Interviewer: The target is a thioredoxin family protein from an unclassified Salinibacterium, possibly just one domain of it. Its sequence is MTEQPTPRVRFELFTSAFCGSCHSARIVLGHAASVIPGAVVEEHDVAFDADYAEQHDITSTPTVIVRDAEGKQVFRAEGAPSMEQVLGAAALAIHD

The starting design is an 87-residue minibinder: DDEDEYEIILDALIEILADLLDRFERREKNEEDRYPAKYLEARARLLSEIIEHISENGKGGSKKIKEKIKIIKNLLKELLKKLKKAA

Modelled complex:
């Protein structure tokens, strides 16, 4: 039997193979997740996860979506986000 | 180099806390309603969790890292004090 913990906040990162800022976005989200208890990063390559990317109207990469524990979107941004943006979104997801 | 990445996170926290304190002071002087106290409190609570997590996992850090953690703790204490008085 497998138990799957529910994260307090999910950072969804949409990437592509030819994405100049995706490395930067990956680094910022990775650092944020490393210091926020209960945070996870889920990376979605838009070519590999095309249906999921289309479902969320992903039109450029990187795109970052932040979701709370209930799956509600609390933040969305195109381009590599700043650490301030990421931590602010996490605060809304966890404490708002 | 790993310490440099850790410093990037700490510098971001200092910047966020300094900005939150500045926004609090501007709000009090200019009576802006863009950042109500509960919104600032949510951010302060998350930052408190992050600092405790970093302090637990950052043991044995350099003097530079320890000094930045001290700065962050002091800024956070100031922010929480101001938010408590405003509530």
């Amino acid at each position: 039997m497998t138990e799957q913990p529910t994260p307090r906040v999910r950072f969804e990162l949409f990437t592509s193979a030819f994405c100049g800022s995706c490395h930067s976005a990956r680094i910022v989200l990775g650092h944020a997740a490393s210091v926020i208890p209960g945070a996870v990063v889920e990376e979605h390559d838009v070519a590999f996860d095309a249906d999921y990317a289309e479902q969320h109207d992903i039109t450029s990469t990187p795109t970052v979506i932040v979701r709370d524990a209930e799956g509600k979107q609390v933040f969305r941004a195109e381009g590599a986000p700043s650490m301030e943006q990421v931590l602010g979104a996490a605060a809304l997801a966890i404490h708002d | 180099d790993d310490e440099d990445e850790y410093e990037i996170i700490l510098d971001a926290l200092i910047e966020i806390l300094a900005d939150l304190l500045d926004r609090f002071e501007r709000r009090e002087k200019n009576e802006e309603d863009r950042y109500p106290a509960k919104y600032l409190e949510a951010r302060a609570r998350l930052l408190s969790e992050i600092i405790e997590h970093i302090s637990e996992n950052g043991k044995g850090g350099s003097k530079k890292i320890k000094e930045k953690i001290k700065i962050i703790k002091n800024l956070l204490k100031e922010l929480l004090k101001k938010l408590k008085k405003a509530a």

Where does it sit?

Designer: Its first two helices lie against a largely helical patch of the target, including H31, V35, I36 and the stretch from M83 to H95, with R8 nearby. All structures and outcomes here are computed predictions, not measurements.

Interviewer: Starting from that baseline, does A42L make the binder bind better?

Designer: No, it's predicted to bind worse. Binder A42, in helix 2, rests against target H95. The leucine mutant has no reliable placement on the target, so I can only infer that there's little room for a larger side chain.

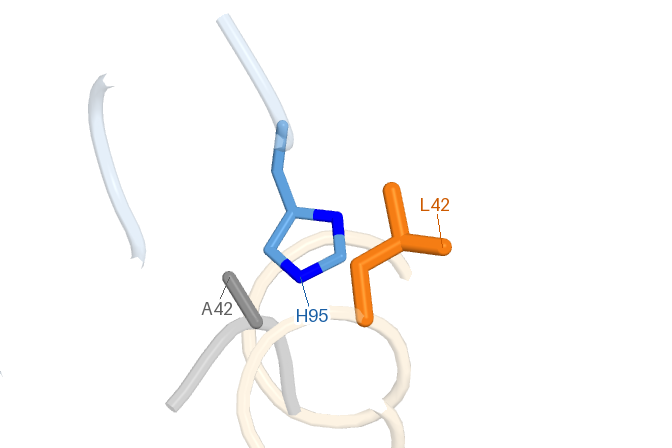
A42L beside target H95, with the old side chain gray, the new one orange and target residues blue. In every panel, a dashed line is a polar contact in that particular model; some don't hold up in repeat predictions, and the text doesn't count them.

Interviewer: What's the verdict on L46F/I50L/I54T?

Designer: Unfavourable, with weaker predicted binding. Along binder helix 2, L46 meets target A90 and A91, I50 meets V35 and I36, and I54 meets V35. Reshaping this hydrophobic strip and adding a polar threonine leaves the docking uncertain, though I can't blame any one mutation.

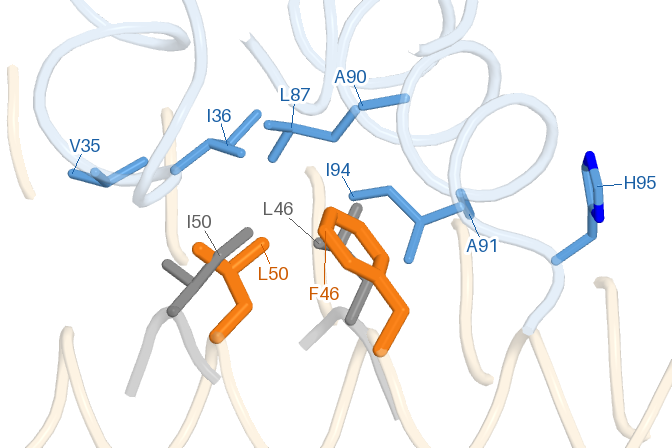
L46F and I50L among target residues including V35, I36, A90 and A91.

Interviewer: Would E5V make the binder better?

Designer: Probably, yes. Position 5, in binder helix 1, lies against target H31 both before and after, and binder I9 gains a contact with target M83. A compact, nonpolar valine may suit the histidine ring better than a flexible acid does. E5V joins the baseline.

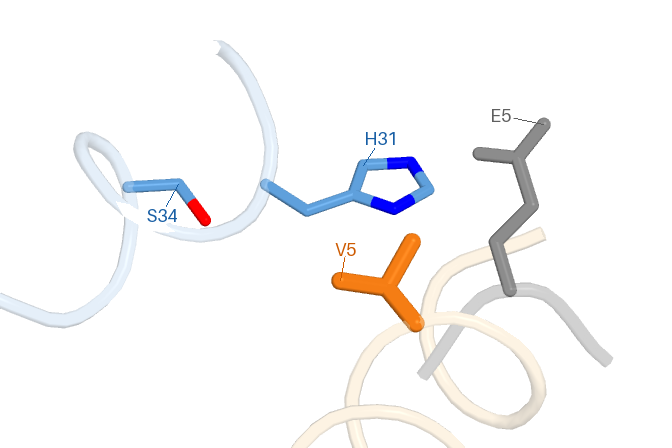
E5V with target H31 and S34.

Interviewer: Does I54V improve binding?

Designer: No, predicted binding falls sharply. Binder I54 touches target V35, and with just one methyl group removed the complex has no dependable arrangement. Isoleucine's reach may matter here, which would also fit the earlier mutant carrying the shorter threonine.

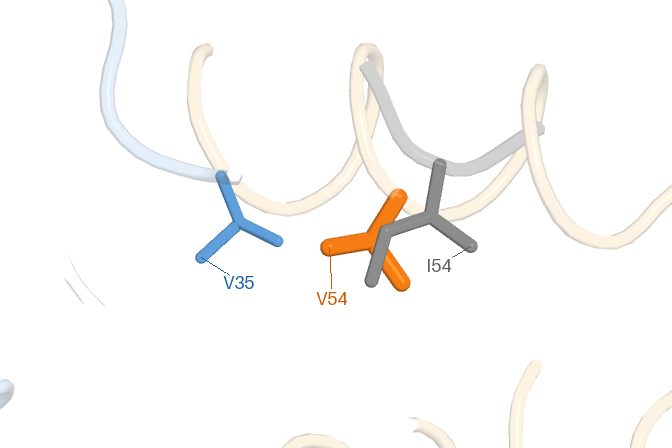
I54V next to target V35.

Interviewer: What's the verdict on K38R/R45A?

Designer: Favourable: predicted binding improves. In binder helix 2, K38 only grazes target D96, whereas arginine, with its broad charged tip, forms a salt bridge to it. Binder A45 keeps the contact R45 has with target H95, so a long side chain seems unnecessary there. I can't divide the credit, and both mutations carry forward.

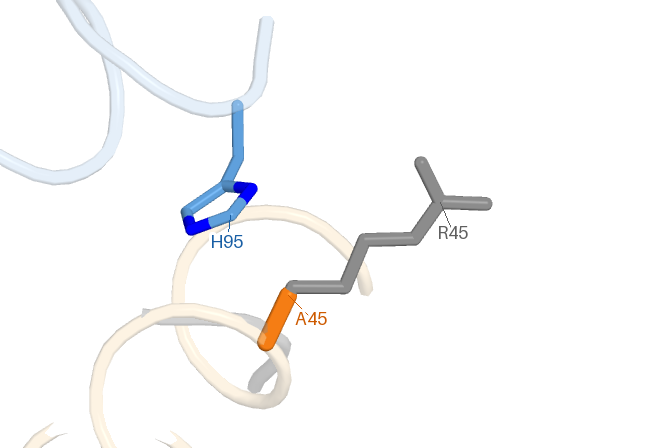
R45A beside target H95.

Interviewer: Would I9F/E49R make the binder better?

Designer: Probably not; it looks far worse, with no convincing bound position. Binder I9 nestles among target H31, V35 and M83, where a ring may be too bulky. Binder E49 makes a salt bridge with target R8 and a hydrogen bond to H95, and arginine would bring like charges together. Either could be responsible.

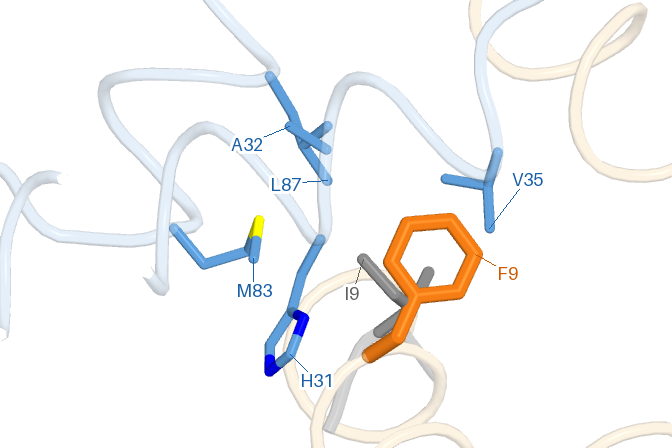
I9F laid onto the earlier design's pose, with target H31, A32, V35, M83 and L87.

Interviewer: Does I8V/A42V/R43A strengthen binding?

Designer: No, it's predicted to be much weaker, and the binder's placement becomes uncertain. In the baseline, binder I8 just brushes target H31 and M83, A42 sits against A91 and H95, and R43 lies over G88 and A91. Enlarging position 42 echoes A42L, but shortening the other two could also cost packing.

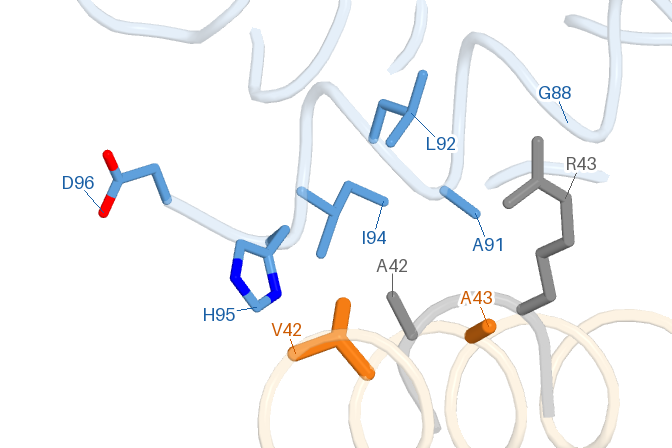
A42V and R43A near target residues including G88, A91 and H95.

Interviewer: What's the verdict on H53Y?

Designer: Strongly unfavourable, with much weaker predicted binding. Binder H53 leans on target V35, but the tyrosine mutant docks differently and puts that side chain against target L92. Perhaps the longer ring doesn't fit where histidine does.

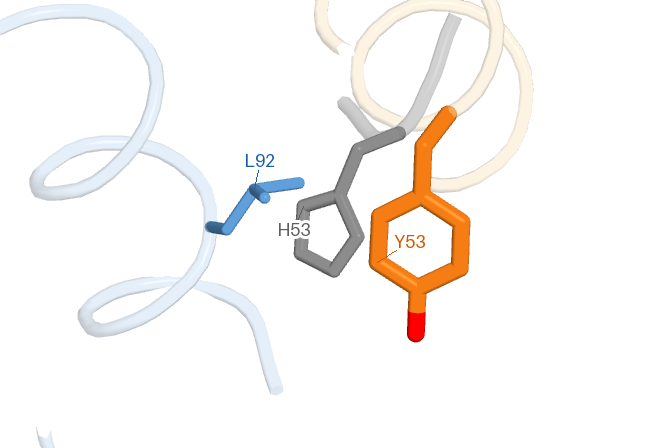
H53Y with target L92, the old binder laid onto the new pose.

Interviewer: Would I9T/R38V/R43Y make the binder better?

Designer: Probably not; it looks much worse. Binder T9 keeps target V35 and reaches L87, but gives up H31 and M83. Binder V38 loses the bridge to target D96. Binder Y43 hydrogen-bonds to the backbone of target G88 but leaves A91. Elsewhere, binder I16 loses target L87, and binder L46 and E49 lose their links to target H95. These scattered losses seem to outweigh the new contacts.

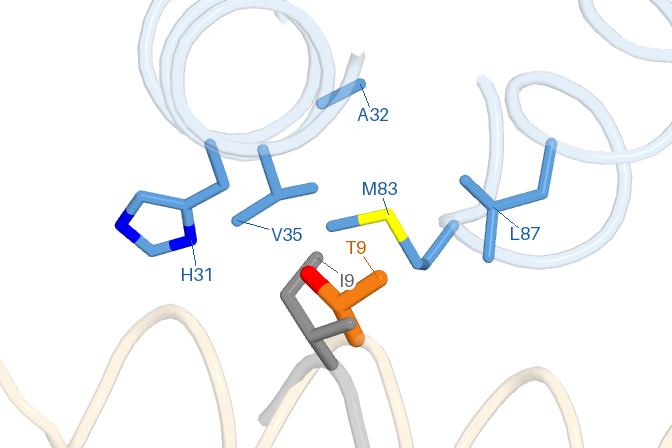
I9T among target H31, A32, V35, M83 and L87.

Interviewer: Does R43Q/A45G help binding?

Designer: No, predicted binding drops steeply, and the pose changes. Binder Q43 hydrogen-bonds to target S82 instead of covering G88 and A91, while binder G45 has no lasting contact to replace alanine's with target H95. Glycine also tends to loosen helices, though its share of the loss is unknown.

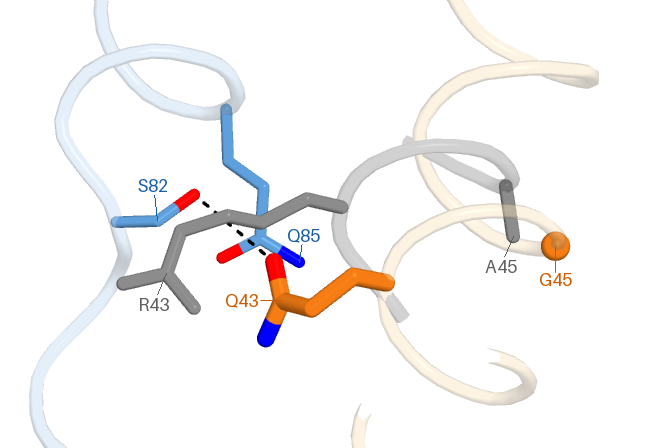
R43Q and A45G with target S82 and Q85, the old binder laid onto the new pose.

Interviewer: What's the verdict on E15Y?

Designer: Very unfavourable, with far weaker binding expected. E15, in binder helix 1, lies against target E84. Tyrosine finds no consistent partner, and the binder sits differently. Two neighbouring acids aren't an obvious attraction, so the contacts don't really explain this.

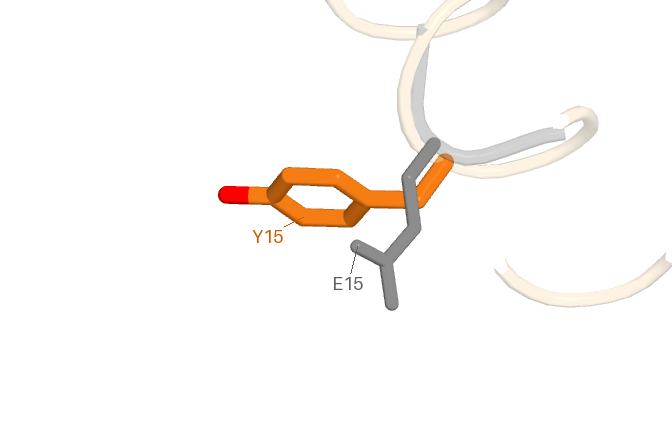
E15Y with the old binder laid onto the new pose and no target residue close enough to draw.

Interviewer: Would E15L/R38S make the binder better?

Designer: Probably not; it looks worse. Binder L15 loses the contact with target E84, binder S38 loses the bridge to target D96, and the pose shifts again. Position 15 may prefer a polar side chain, but the missing bridge is another possible cause.

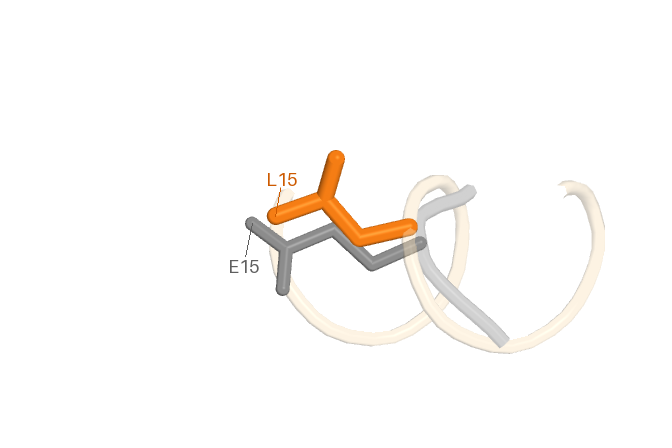
E15L with the old binder laid onto the new pose and no target residue near enough to show.

Interviewer: Does D19R make the binder bind better?

Designer: Yes, predicted binding goes up. D19, in binder helix 1, has no regular contact with the target. Arginine is longer and oppositely charged, and it lies along target E84 and forms a salt bridge. That apparently outweighs binder I16 losing its contact with target L87. D19R enters the baseline.

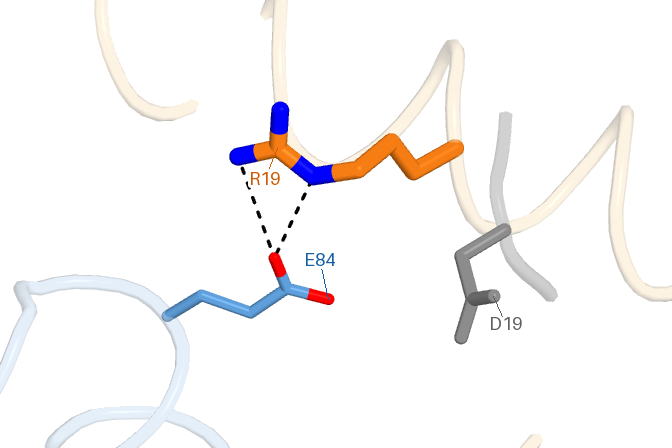
D19R beside target E84.

Interviewer: What's the verdict on A12D/G61K?

Designer: Neutral, with predicted binding about the same. Binder position 12 touches target M83 as either alanine or aspartate, so it may be exposed enough to tolerate a charge. Position 61, in a binder loop, has no sustained target contact either way. Binder Y6 loses its contact with target V35. Neither mutation is kept.

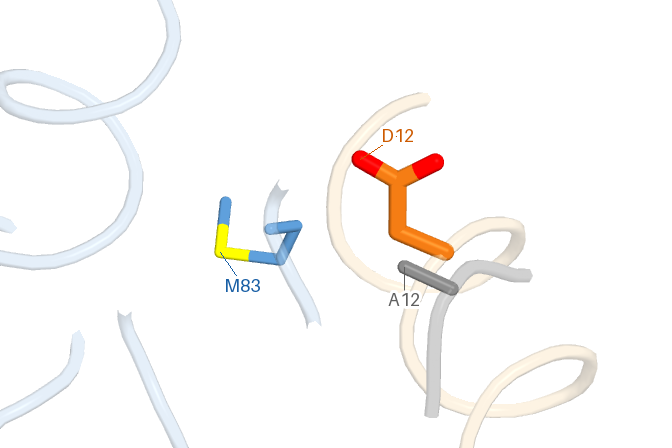
A12D next to target M83.

Interviewer: Would K64E make the binder better?

Designer: Probably not; it looks worse. Position 64 is in binder helix 3, and neither residue makes a persistent contact with the target. Reversing the charge might affect the binder's own fold or its overall electrostatics, but the contacts offer no explanation.

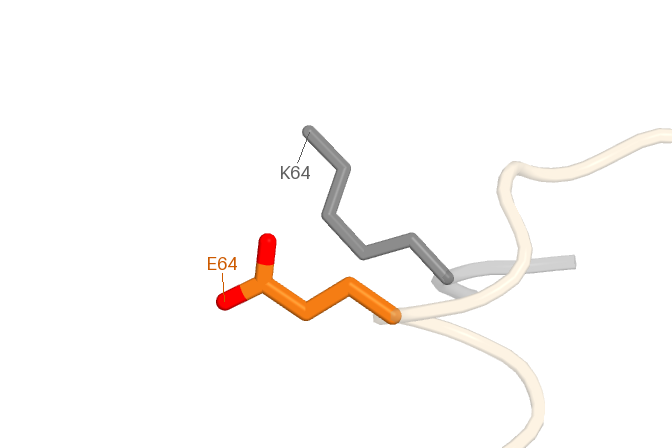
K64E, with no target residue close enough to draw.

Interviewer: Does E7I/I8F/R43L improve binding?

Designer: Yes, it's predicted to bind better. Binder position 7 stays off the interface. Binder I8 touches target H31, while the larger F8 spans H31 and M83. Binder R43 now meets only target G88, whereas leucine settles against L87 and A91, a natural hydrophobic match. Binder Y39 also gains target G88, and binder A42 gains target D96. The added nonpolar packing is a plausible reason, though no mutation is isolated. All three carry forward.

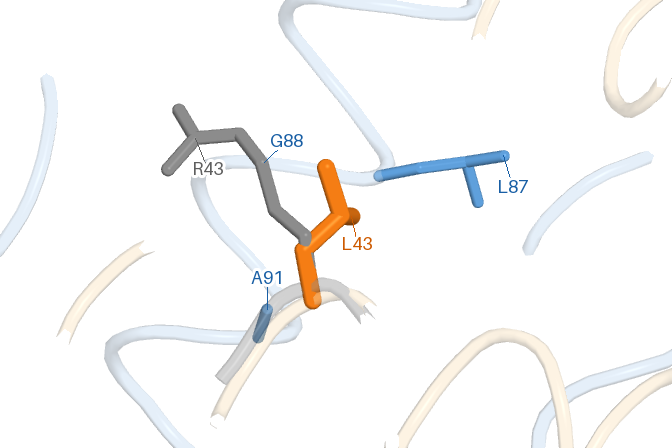
R43L with target L87, G88 and A91.

Interviewer: Which design comes out best overall?

Designer: That last mutant, which carries E5V/E7I/I8F/D19R/K38R/R43L/R45A relative to the start. Its predicted binding is far better than the starting design's, and its interface is modelled with confidence. Its sequence is DDEDVYIFILDALIEILARLLDRFERREKNEEDRYPARYLEALAALLSEIIEHISENGKGGSKKIKEKIKIIKNLLKELLKKLKKAA

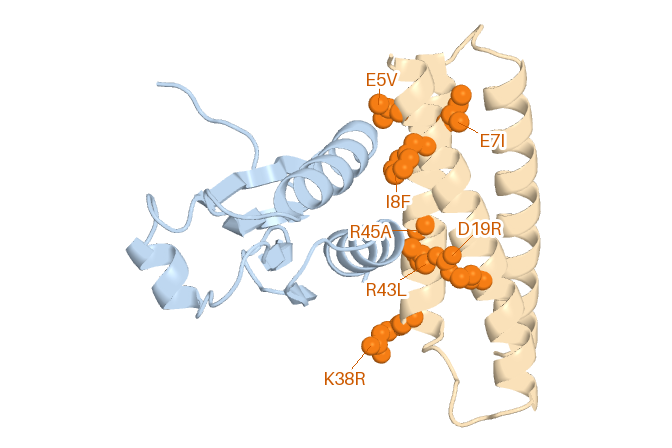
The whole final complex, with the target pale blue, the binder pale orange and side chains that differ from the start as orange spheres.

Interviewer: So what does this target want from a binder?

Designer: The predictions favour a closely fitted hydrophobic centre with complementary charges around it. On binder helix 1, V5, Y6, F8, I9 and A12 together cover target H31, V35 and M83. On helix 2, Y39, L43 and L46 cover the target surface from L87 to L92, while I50, H53 and I54 gather around target V35, with H53 also hydrogen-bonding to the backbone of target S34. Small alanines at binder positions 42 and 45 suit target H95.

At the edges, the favoured pairings are binder R19 with target E84, binder R38 with target D96, and binder E49 with target R8. Of those, only R19 has a mutant of its own to support it.

The predictions argue against enlarging binder A42, shortening I54, putting tyrosine at 15 or 53, or reversing the charge of K64. More tentatively, because the evidence comes from combined mutations, they discourage replacing binder I9, R38 or E49, reshaping L46 and I50, or putting glycine at 45.